The target was a VOC domain-containing protein from Alphaproteobacteria.

Target sequence: MANYTAAARSNYFRVKNPKAFRRWCNRLNLDIIQPDEDGPESFFAITPSDDDTGCWPSFHPESDEEIDIHQELAPHLDPRDVAILMQSGHEKLRFITGFATAVHADGRTVSISLRDIYDRAREEFGQDLSITEAIY

Starting antibody Fv, numbered sequentially along each chain: VH: QVQLQQSGPELVRPGVSVKISCKGSGYKFKNGFIHWVKQSHAESLEWIGVIVVKKREPNYNQKFKDKATMTVDISSSTAYLELARLTSEDSAIYYCARESPYDDYIAYWGQGTLVTVSS VL: DIVMTQTPKFLLVSAGDKVTITCKASQSVDDDVTWYQQKPGQSPKLLIYYASSRNAGVPDRFTGSGYGTDFTFTISTVQAEDLAVYFCQQFYSETETFGGGTKVEIK

Computed backbone of the complex, before any changes:
């Protein structure tokens, strides 16, 4: 029984080759979500499959080698779009996690996490204030 | 080693069905993508389709949609091809094949199963 | 369906000759092309993937090239054991298709 529970999903984006993208998702145990109506171009979102973690995969299912899902996704992206991958999780009230990564088709990424709030509070309110962590 | 072991030759009459098996070993079978390919003669390969083993989701070549049924039994690591209402045009060697674990191309082939439909 | 037009259908060559086989796709398949060798009585064997990458254990004399619609497979110095039928395949589209095959015989 895992103590940590997560949920993850992406925004909607277009891909260069839908067949190759669907195969990649299947190899990494990612489920695809599509909008209600097809326009002239198909949009895709992804979630981790219904496994016990709910996290974005960090290891290849066959080889167990470490992967970077953002770098694997980037070649599939249509250059007009940015993929946003979000994940949140918790272990009861001991801690809460949240992070998101934006992925560009050329492999560049930008990431944020909930922990960024501590530094931002210090930048806005001053360095001499007491900020305890939101954990047990 | 990745191995795909197919069932033995079939000699059948027209109008019946046949079910060919393909047992995979040397890899995590449920992670595999199994293709089926028909070879009517030495210079004729036709793609029948692919099944995503984990999801039990087949994708058929439209030409074979009313002829072929692809299924899997994950517990026995076995894929199946069923061919319905056989005619002499169905006489061929049928291969199962497995994709690369990383990419979409076929990397490993079974030994083939000869199906002969005789009147 | 994407048609893979493979030429020639037949080659009779001497050991040491260069063999060139082409496949033309009816529309772009990027580099999603494989080449297979099938020796008499055997299953097909993967030689080249992604148009130009040699599979593990494949000798250097086998090469491939191309992108888009025009693909070339070459045996630089053919040997007696290279007697086989060679096939291209595109795996770009949902329905994958093979070329018509090239039978290579050695004098």
């Amino acid at each position: 029984m895992a103590n940590y529970t997560a949920a993850a999903r992406s925004n909607y984006f277009r891909v260069k080759n839908p067949k190759a993208f669907r195969r990649w998702c299947n190899r990494l145990n990612l489920d695809i979500i599509q909008p209600d109506e097809d326009g002239p171009e198909s949009f895709f979102a992804i979630t981790p499959s219904d496994d016990d973690t709910g996290c974005w995969p960090s290891f290849h299912p066959e080889s167990d080698e470490e992967i970077d899902i953002h770098q694997e996704l980037a070649p599939h992206l249509d250059p007009r779009d940015v993929a946003i991958l979000m994940q949140s999780g918790h272990e009861k009230l001991r801690f809460i996690t949240g992070f998101a990564t934006a992925v560009h088709a050329d492999g560049r990424t930008v990431s944020i996490s909930l922990r960024d709030i501590y530094d931002r509070a210090r930048e806005e309110f001053g360095q001499d204030l007491s900020i305890t962590e939101a954990i047990y | 080693q990745v191995q795909l072991q197919q069932s033995g030759p079939e000699l059948v009459r027209p109008g019946v069905s046949v079910k060919i098996s393909c047992k995979g070993s040397g890899y995590k079978f449920k992670n595999g993508f199994i293709h089926w390919v028909k070879q009517s003669h030495a210079e004729s390969l036709e793609w029948i389709g692919v099944i995503v083993v984990k999801k039990r989701e087949p994708n058929y070549n439209q030409k074979f949609k009313d002829k072929a049924t692809m299924t899997v039994d994950i517990s026995s690591s076995t894929a199946y091809l069923e061919l319905a209402r056989l005619t002499s045009e169905d006489s061929a060697i049928y291969y199962c094949a497995r994709e690369s674990p990383y990419d979409d191309y076929i990397a490993y082939w079974g030994q083939g199963t000869l199906v002969t439909v005789s009147s | 369906d994407i048609v893979m037009t493979q030429t020639p259908k037949f080659l009779l060559v001497s050991a040491g000759d260069k063999v060139t086989i082409t496949c033309k796709a009816s529309q772009s398949v990027d580099d999603d092309v494989t080449w297979y060798q099938q020796k008499p009585g055997q299953s097909p064997k993967l030689l080249i993937y992604y148009a130009s990458s040699r599979n593990a254990g494949v000798p250097d004399r086998f090469t491939g090239s191309g992108y888009g619609t025009d693909f070339t497979f070459t045996i630089s110095t053919v040997q007696a054991e290279d007697l086989a039928v060679y096939f291209c395949q595109q795996f770009y589209s949902e329905t994958e298709t093979f070329g018509g095959g090239t039978k290579v015989e050695i004098k």

All structures and effects on binding described here were computed predictions, and none was measured.

The first mutant changed VH Lys55 to Met in CDR-H2, and it was predicted to perform far worse against the target than the starting design. The lysine had hydrogen-bonded to target Asn26, whereas with methionine the Fv could not be placed reliably. Methionine has a similar reach but no amino group, so the polar tip probably mattered. The starting design remained the incumbent.

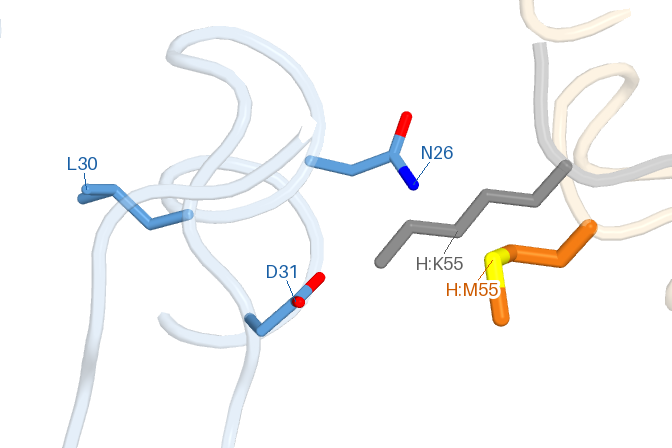
VH Lys55 to Met, with the old side chain in gray, the new one in orange, and target Asn26, Leu30 and Asp31 in blue. Each close-up shows one of several predicted models, with close polar atoms joined by dashes; a bond that most other predictions lack is treated as absent in the text.

With VL Phe91 to Glu and VL Glu96 to Trp, both in CDR-L3, the modelled complex weakened greatly. The backbone of VL Phe91 had hydrogen-bonded to target Lys19, and VL Glu96 had formed salt bridges with target Lys19 and Arg23. No dependable binding mode emerged. Putting an indole where an acid had met basic side chains seemed the likelier cause, although neither replacement was tested alone.

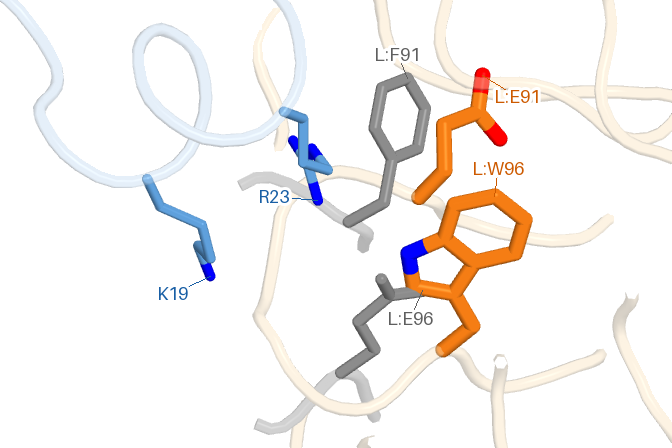
VL Phe91 to Glu and VL Glu96 to Trp, with target Lys19 and Arg23.

The complex bearing VH Phe33 to Trp in CDR-H1 and VL Ser93 to Arg in CDR-L3 was predicted to be far looser than the incumbent's. VH Phe33 had rested against the helical target residues Arg23, Asn26 and Arg27, while VL Ser93 had only grazed target Lys19. The mutant's placement was too uncertain to read contacts from. The larger ring may have crowded the helix, or the arginine may have been repelled by this basic patch.

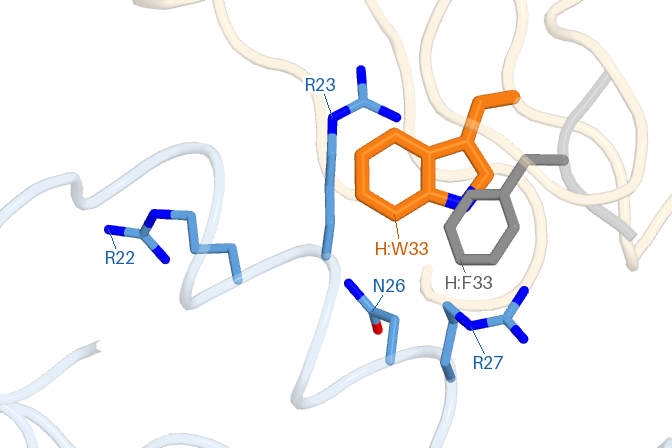
VH Phe33 to Trp, with target Arg22, Arg23, Asn26 and Arg27.

The mutant with VH Asp103 to Ser in CDR-H3 performed better than the incumbent in the prediction. Both side chains made only marginal contact with target Arg27, but VH Glu99 now gained a salt bridge to that arginine. Removing a poorly engaged acid from an acidic loop may have let a better placed one pair up. The serine was carried forward.

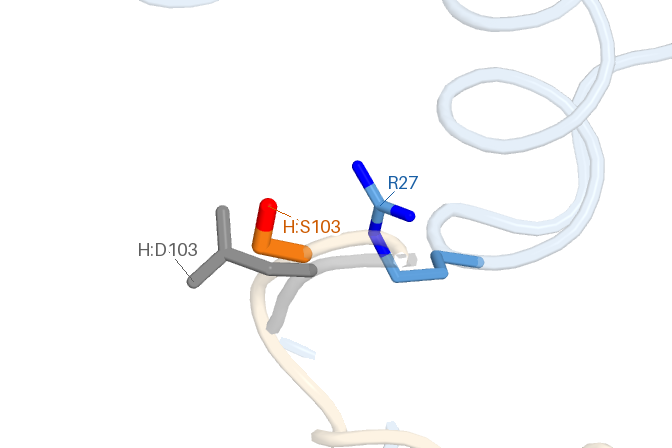
VH Asp103 to Ser, with target Arg27.

Owing to VH Val52 to Ile in CDR-H2 together with VL Tyr92 to Trp in CDR-L3, the modelled complex strengthened. Isoleucine lay against target Asn26 as valine had. Tryptophan kept the backbone hydrogen bond to target Asn17 and added packing against that residue, while VH Glu99 settled against target Arg23. The broader ring plausibly helped, but the credit belonged to the pair, and both joined the incumbent.

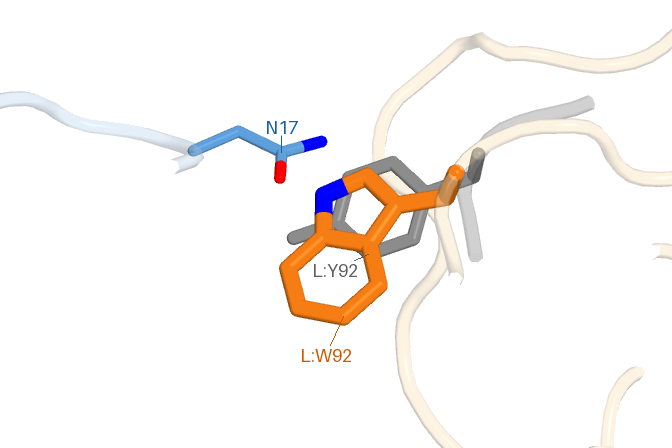
VL Tyr92 to Trp, with target Asn17.

The complex with VH Pro101 to Val in CDR-H3 was expected to be looser than the incumbent's. Valine preserved the backbone hydrogen bond to target His60 and the packing against target Glu62. Elsewhere, VH Tyr102 gained a hydrogen bond to target Glu65, but VH Lys28 let go of target Glu62 and VH Glu99 lost its packing against target Arg23. Proline's restricted backbone may have held the loop in a shape that suited the surrounding contacts.

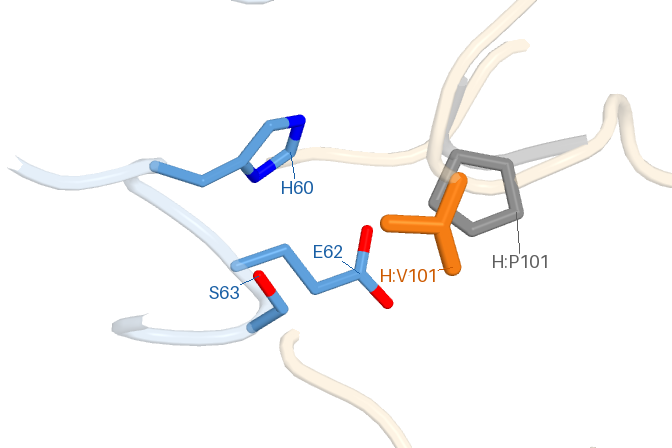
VH Pro101 to Val, with target His60, Glu62 and Ser63.

A mutant combining VH Val50 to Leu in CDR-H2 with VH Pro101 to Arg was computed to perform far worse than the incumbent. Leucine made closer contact with target Arg23, but the new arginine lost the backbone hydrogen bond to target His60 and merely brushed target Arg27, His60 and Glu62. Among other losses, VH Lys28 gave up its salt bridge to target Asp64. This fitted a structural role for the proline, though the leucine could have contributed.

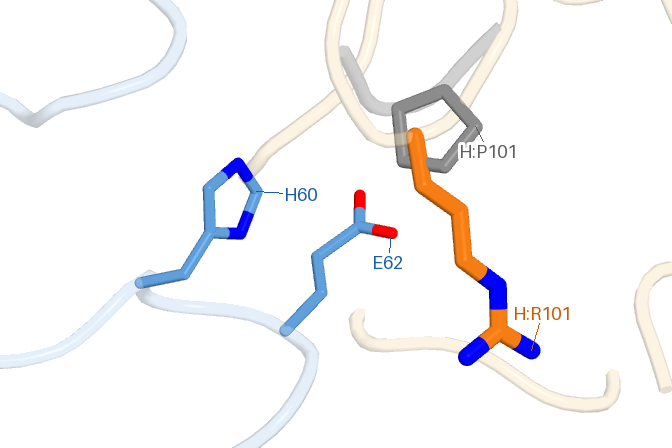
VH Pro101 to Arg, with target His60 and Glu62.

After VL Ser93 to Thr, the predicted complex held about as well as before. Either residue lay just within reach of target Lys19, so the extra methyl group apparently had little to act on. VH Glu99 again lost its packing against target Arg23, suggesting that this contact alone counted for little. The incumbent kept its serine.

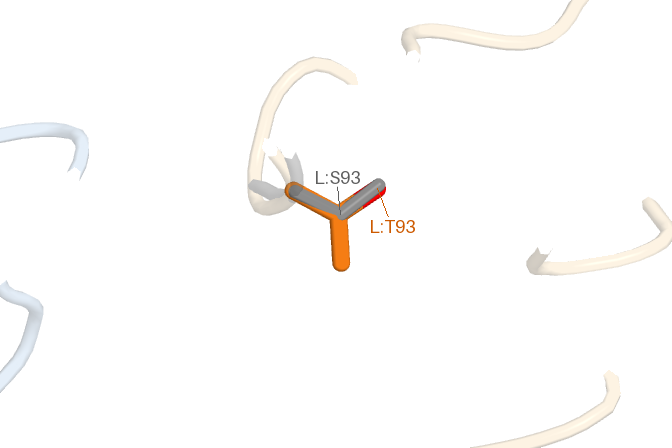
VL Ser93 to Thr, with no target residue close enough to be drawn.

The complex bearing VH Phe33 to Glu and VL Phe91 to Tyr was modelled as looser than the incumbent's. The glutamate formed a salt bridge with target Arg23 but lost the ring's contact with target Asn26 and Arg27, and VH Lys55 no longer hydrogen-bonded to target Asn26. The tyrosine retained the backbone bond to target Lys19. Covering the helix was probably worth more than another charge pair, although the replacements were not separated.

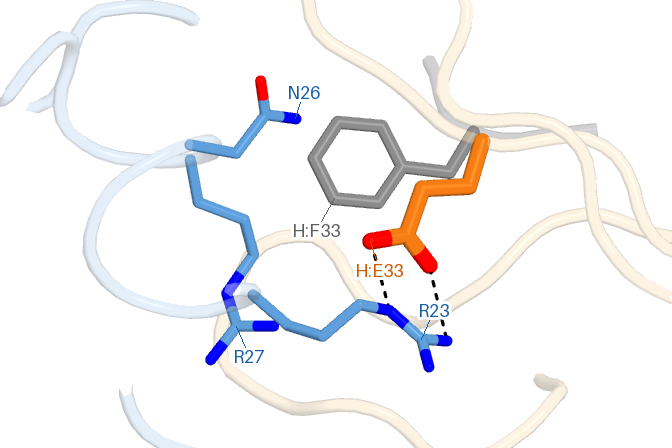
VH Phe33 to Glu, with target Arg23, Asn26 and Arg27.

Against the target, the mutant with VH Arg98 to Lys in CDR-H3 was predicted to outperform the incumbent. The salt bridge to target Glu62 survived. VH Asn31 gained packing against that glutamate and VH Tyr102 a hydrogen bond to target Glu65, while hydrogen bonds from VH Lys28 and Asn31 to the backbone of target Glu62 and Pro61, respectively, were lost. The smaller cationic group may have let this target loop seat better, but the mixed changes gave no clear explanation. The lysine was carried forward.

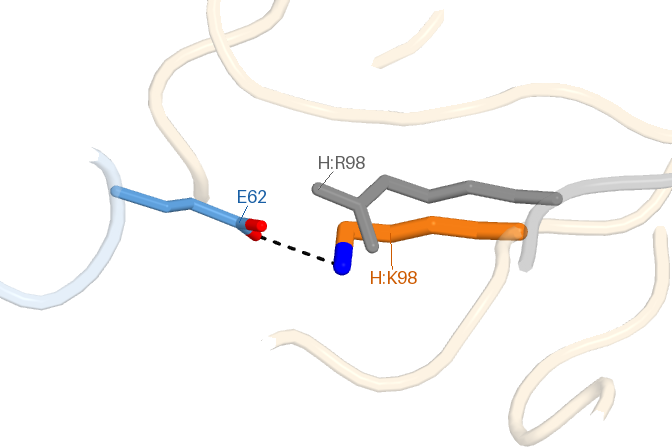
VH Arg98 to Lys, with target Glu62.

Owing to VH Ser103 to Leu, the computed complex weakened sharply. Leucine, like serine, scarcely reached target Arg27. VH Tyr102 gained contacts with target Arg27 and Ser63, but VH Asp104 lost its salt bridge to that arginine. Since serine had also beaten aspartate, a small, uncharged residue here seemed to leave the neighbouring acids best able to engage the target.

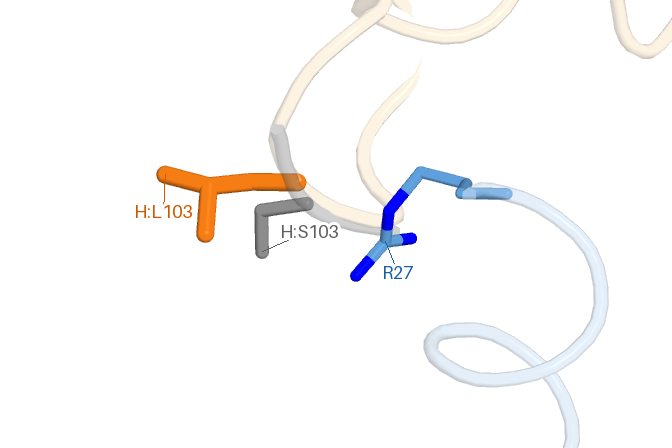
VH Ser103 to Leu, with target Arg27.

With VH Val50 to Phe and the reversion VH Lys98 to Arg, the complex was expected to be far looser than the incumbent's. Phenylalanine pressed against target Arg23, and the restored arginine still paired with target Glu62. Packing was lost between VH Glu99 and target Arg23, and between VH Lys54 and target Asn29. The reversion undid an earlier gain, and the bulky ring may have added to the cost by displacing its neighbours.

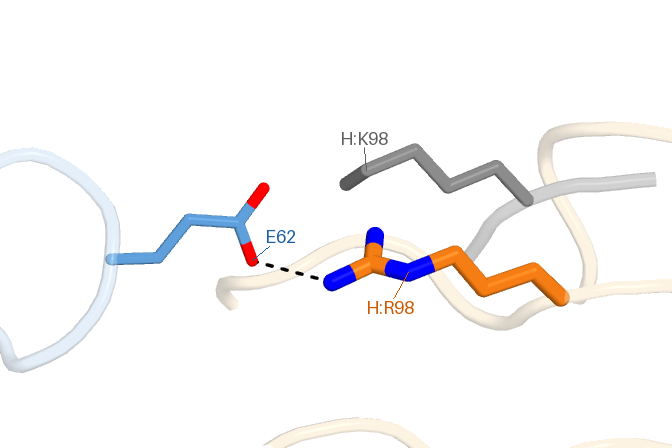
VH Lys98 to Arg, with target Glu62.

The VL Trp92 to Glu mutant fared far worse than the incumbent in the prediction. Glutamate kept the backbone hydrogen bond to target Asn17 and even bonded to it through its side chain, but the indole's packing was gone. With tyrosine also having served here, the position appeared to value an aromatic surface above extra polar bonding.

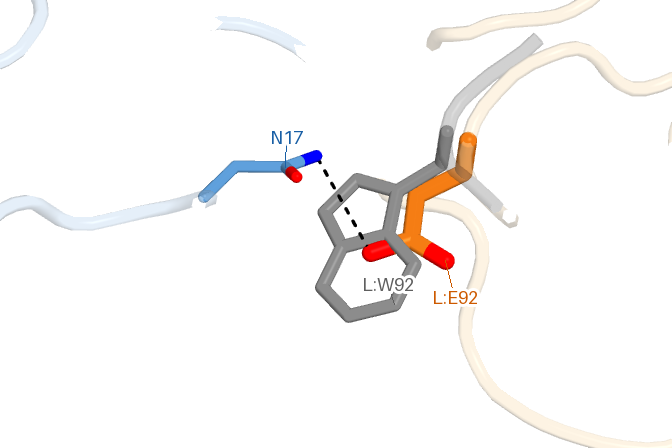
VL Trp92 to Glu, with target Asn17.

With VH Glu99 to Arg and VH Tyr102 to Asn in CDR-H3, the modelled complex became much weaker. The charge reversal traded salt bridges to target Arg23 and Arg27 for pairing with target Glu62. Asparagine still contacted target His60 and Ser63 and gained a backbone hydrogen bond to Glu62, but no longer bonded to Glu65. The whole Fv shifted, and VH Phe33 came off target Arg23. Repulsion from the basic helix was a plausible cause, though the lost ring could also have mattered.

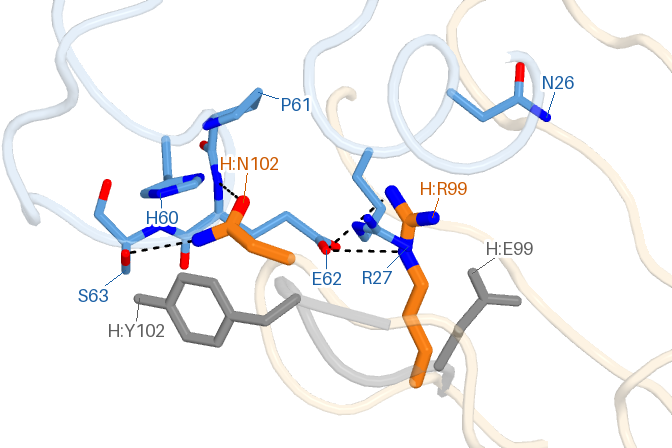
VH Glu99 to Arg and VH Tyr102 to Asn, with the old binder laid onto the new pose beside target Asn26, Arg27, His60, Pro61, Glu62 and Ser63.

The complex bearing VH Val50 to Leu and VH Tyr102 to Leu was predicted to be looser than the incumbent's. This time VH Leu50 hardly met target Arg23. VH Leu102 still leaned on target His60 but lacked the tyrosine's hydrogen bonds to target Ser63 and Glu65, and VH Pro101 lost its backbone bond to the histidine. Those polar losses probably explained the decline, although neither replacement was isolated.

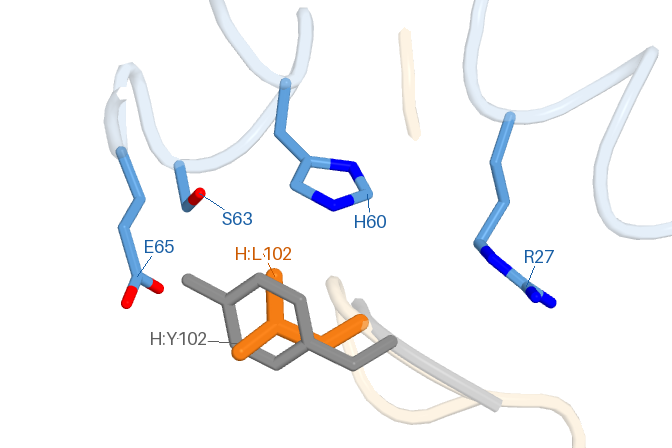
VH Tyr102 to Leu, with target Arg27, His60, Ser63 and Glu65.

The best design overall carried VH Val52 to Ile, VH Arg98 to Lys, VH Asp103 to Ser and VL Tyr92 to Trp. It was predicted to bind far better than the starting Fv, with a confidently modelled interface.

Final design: VH: QVQLQQSGPELVRPGVSVKISCKGSGYKFKNGFIHWVKQSHAESLEWIGVIIVKKREPNYNQKFKDKATMTVDISSSTAYLELARLTSEDSAIYYCAKESPYSDYIAYWGQGTLVTVSS VL: DIVMTQTPKFLLVSAGDKVTITCKASQSVDDDVTWYQQKPGQSPKLLIYYASSRNAGVPDRFTGSGYGTDFTFTISTVQAEDLAVYFCQQFWSETETFGGGTKVEIK

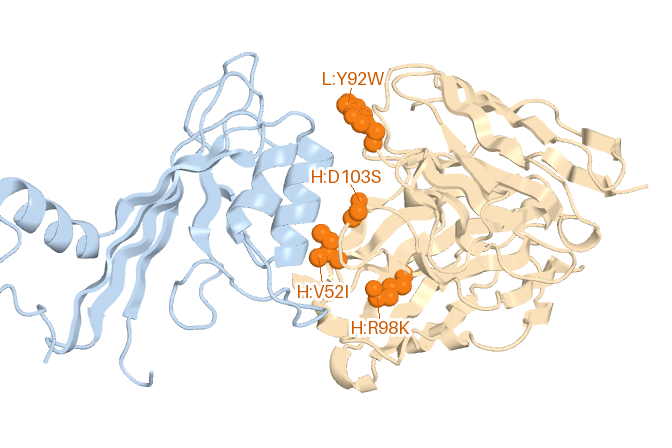
The whole final complex, with the target in pale blue, the binder in pale orange and the side chains that differ from the start as orange spheres.

Taken together, the predictions favored a binder that matched two oppositely charged surfaces. The target's basic helix, bearing Lys19, Arg23 and Arg27, was best met by acids at VH 99, VH 104 and VL 96, with phenylalanine at VH 33 lying across it. The target's acidic loop, from His60 to Glu65, was met by lysines at VH 28 and 98, proline at VH 101 and a tyrosine at VH 102 that supplied both packing and hydrogen bonds. Around these, the favored design placed VL Trp92 against target Asn17, VH Ile52 and Lys55 against target Asn26, and VH Lys54 against target Asn29 and Asp51, while keeping VH 103 small and uncharged.

The predictions argued against removing the amino group at VH 55, replacing the proline at VH 101 or exchanging the aromatic ring at VL 92 for an acid. On the less certain evidence of paired replacements, they also disfavored enlarging VH Val50, altering VH Phe33 or Tyr102, and giving up VH Glu99 or VL Glu96 opposite the basic helix.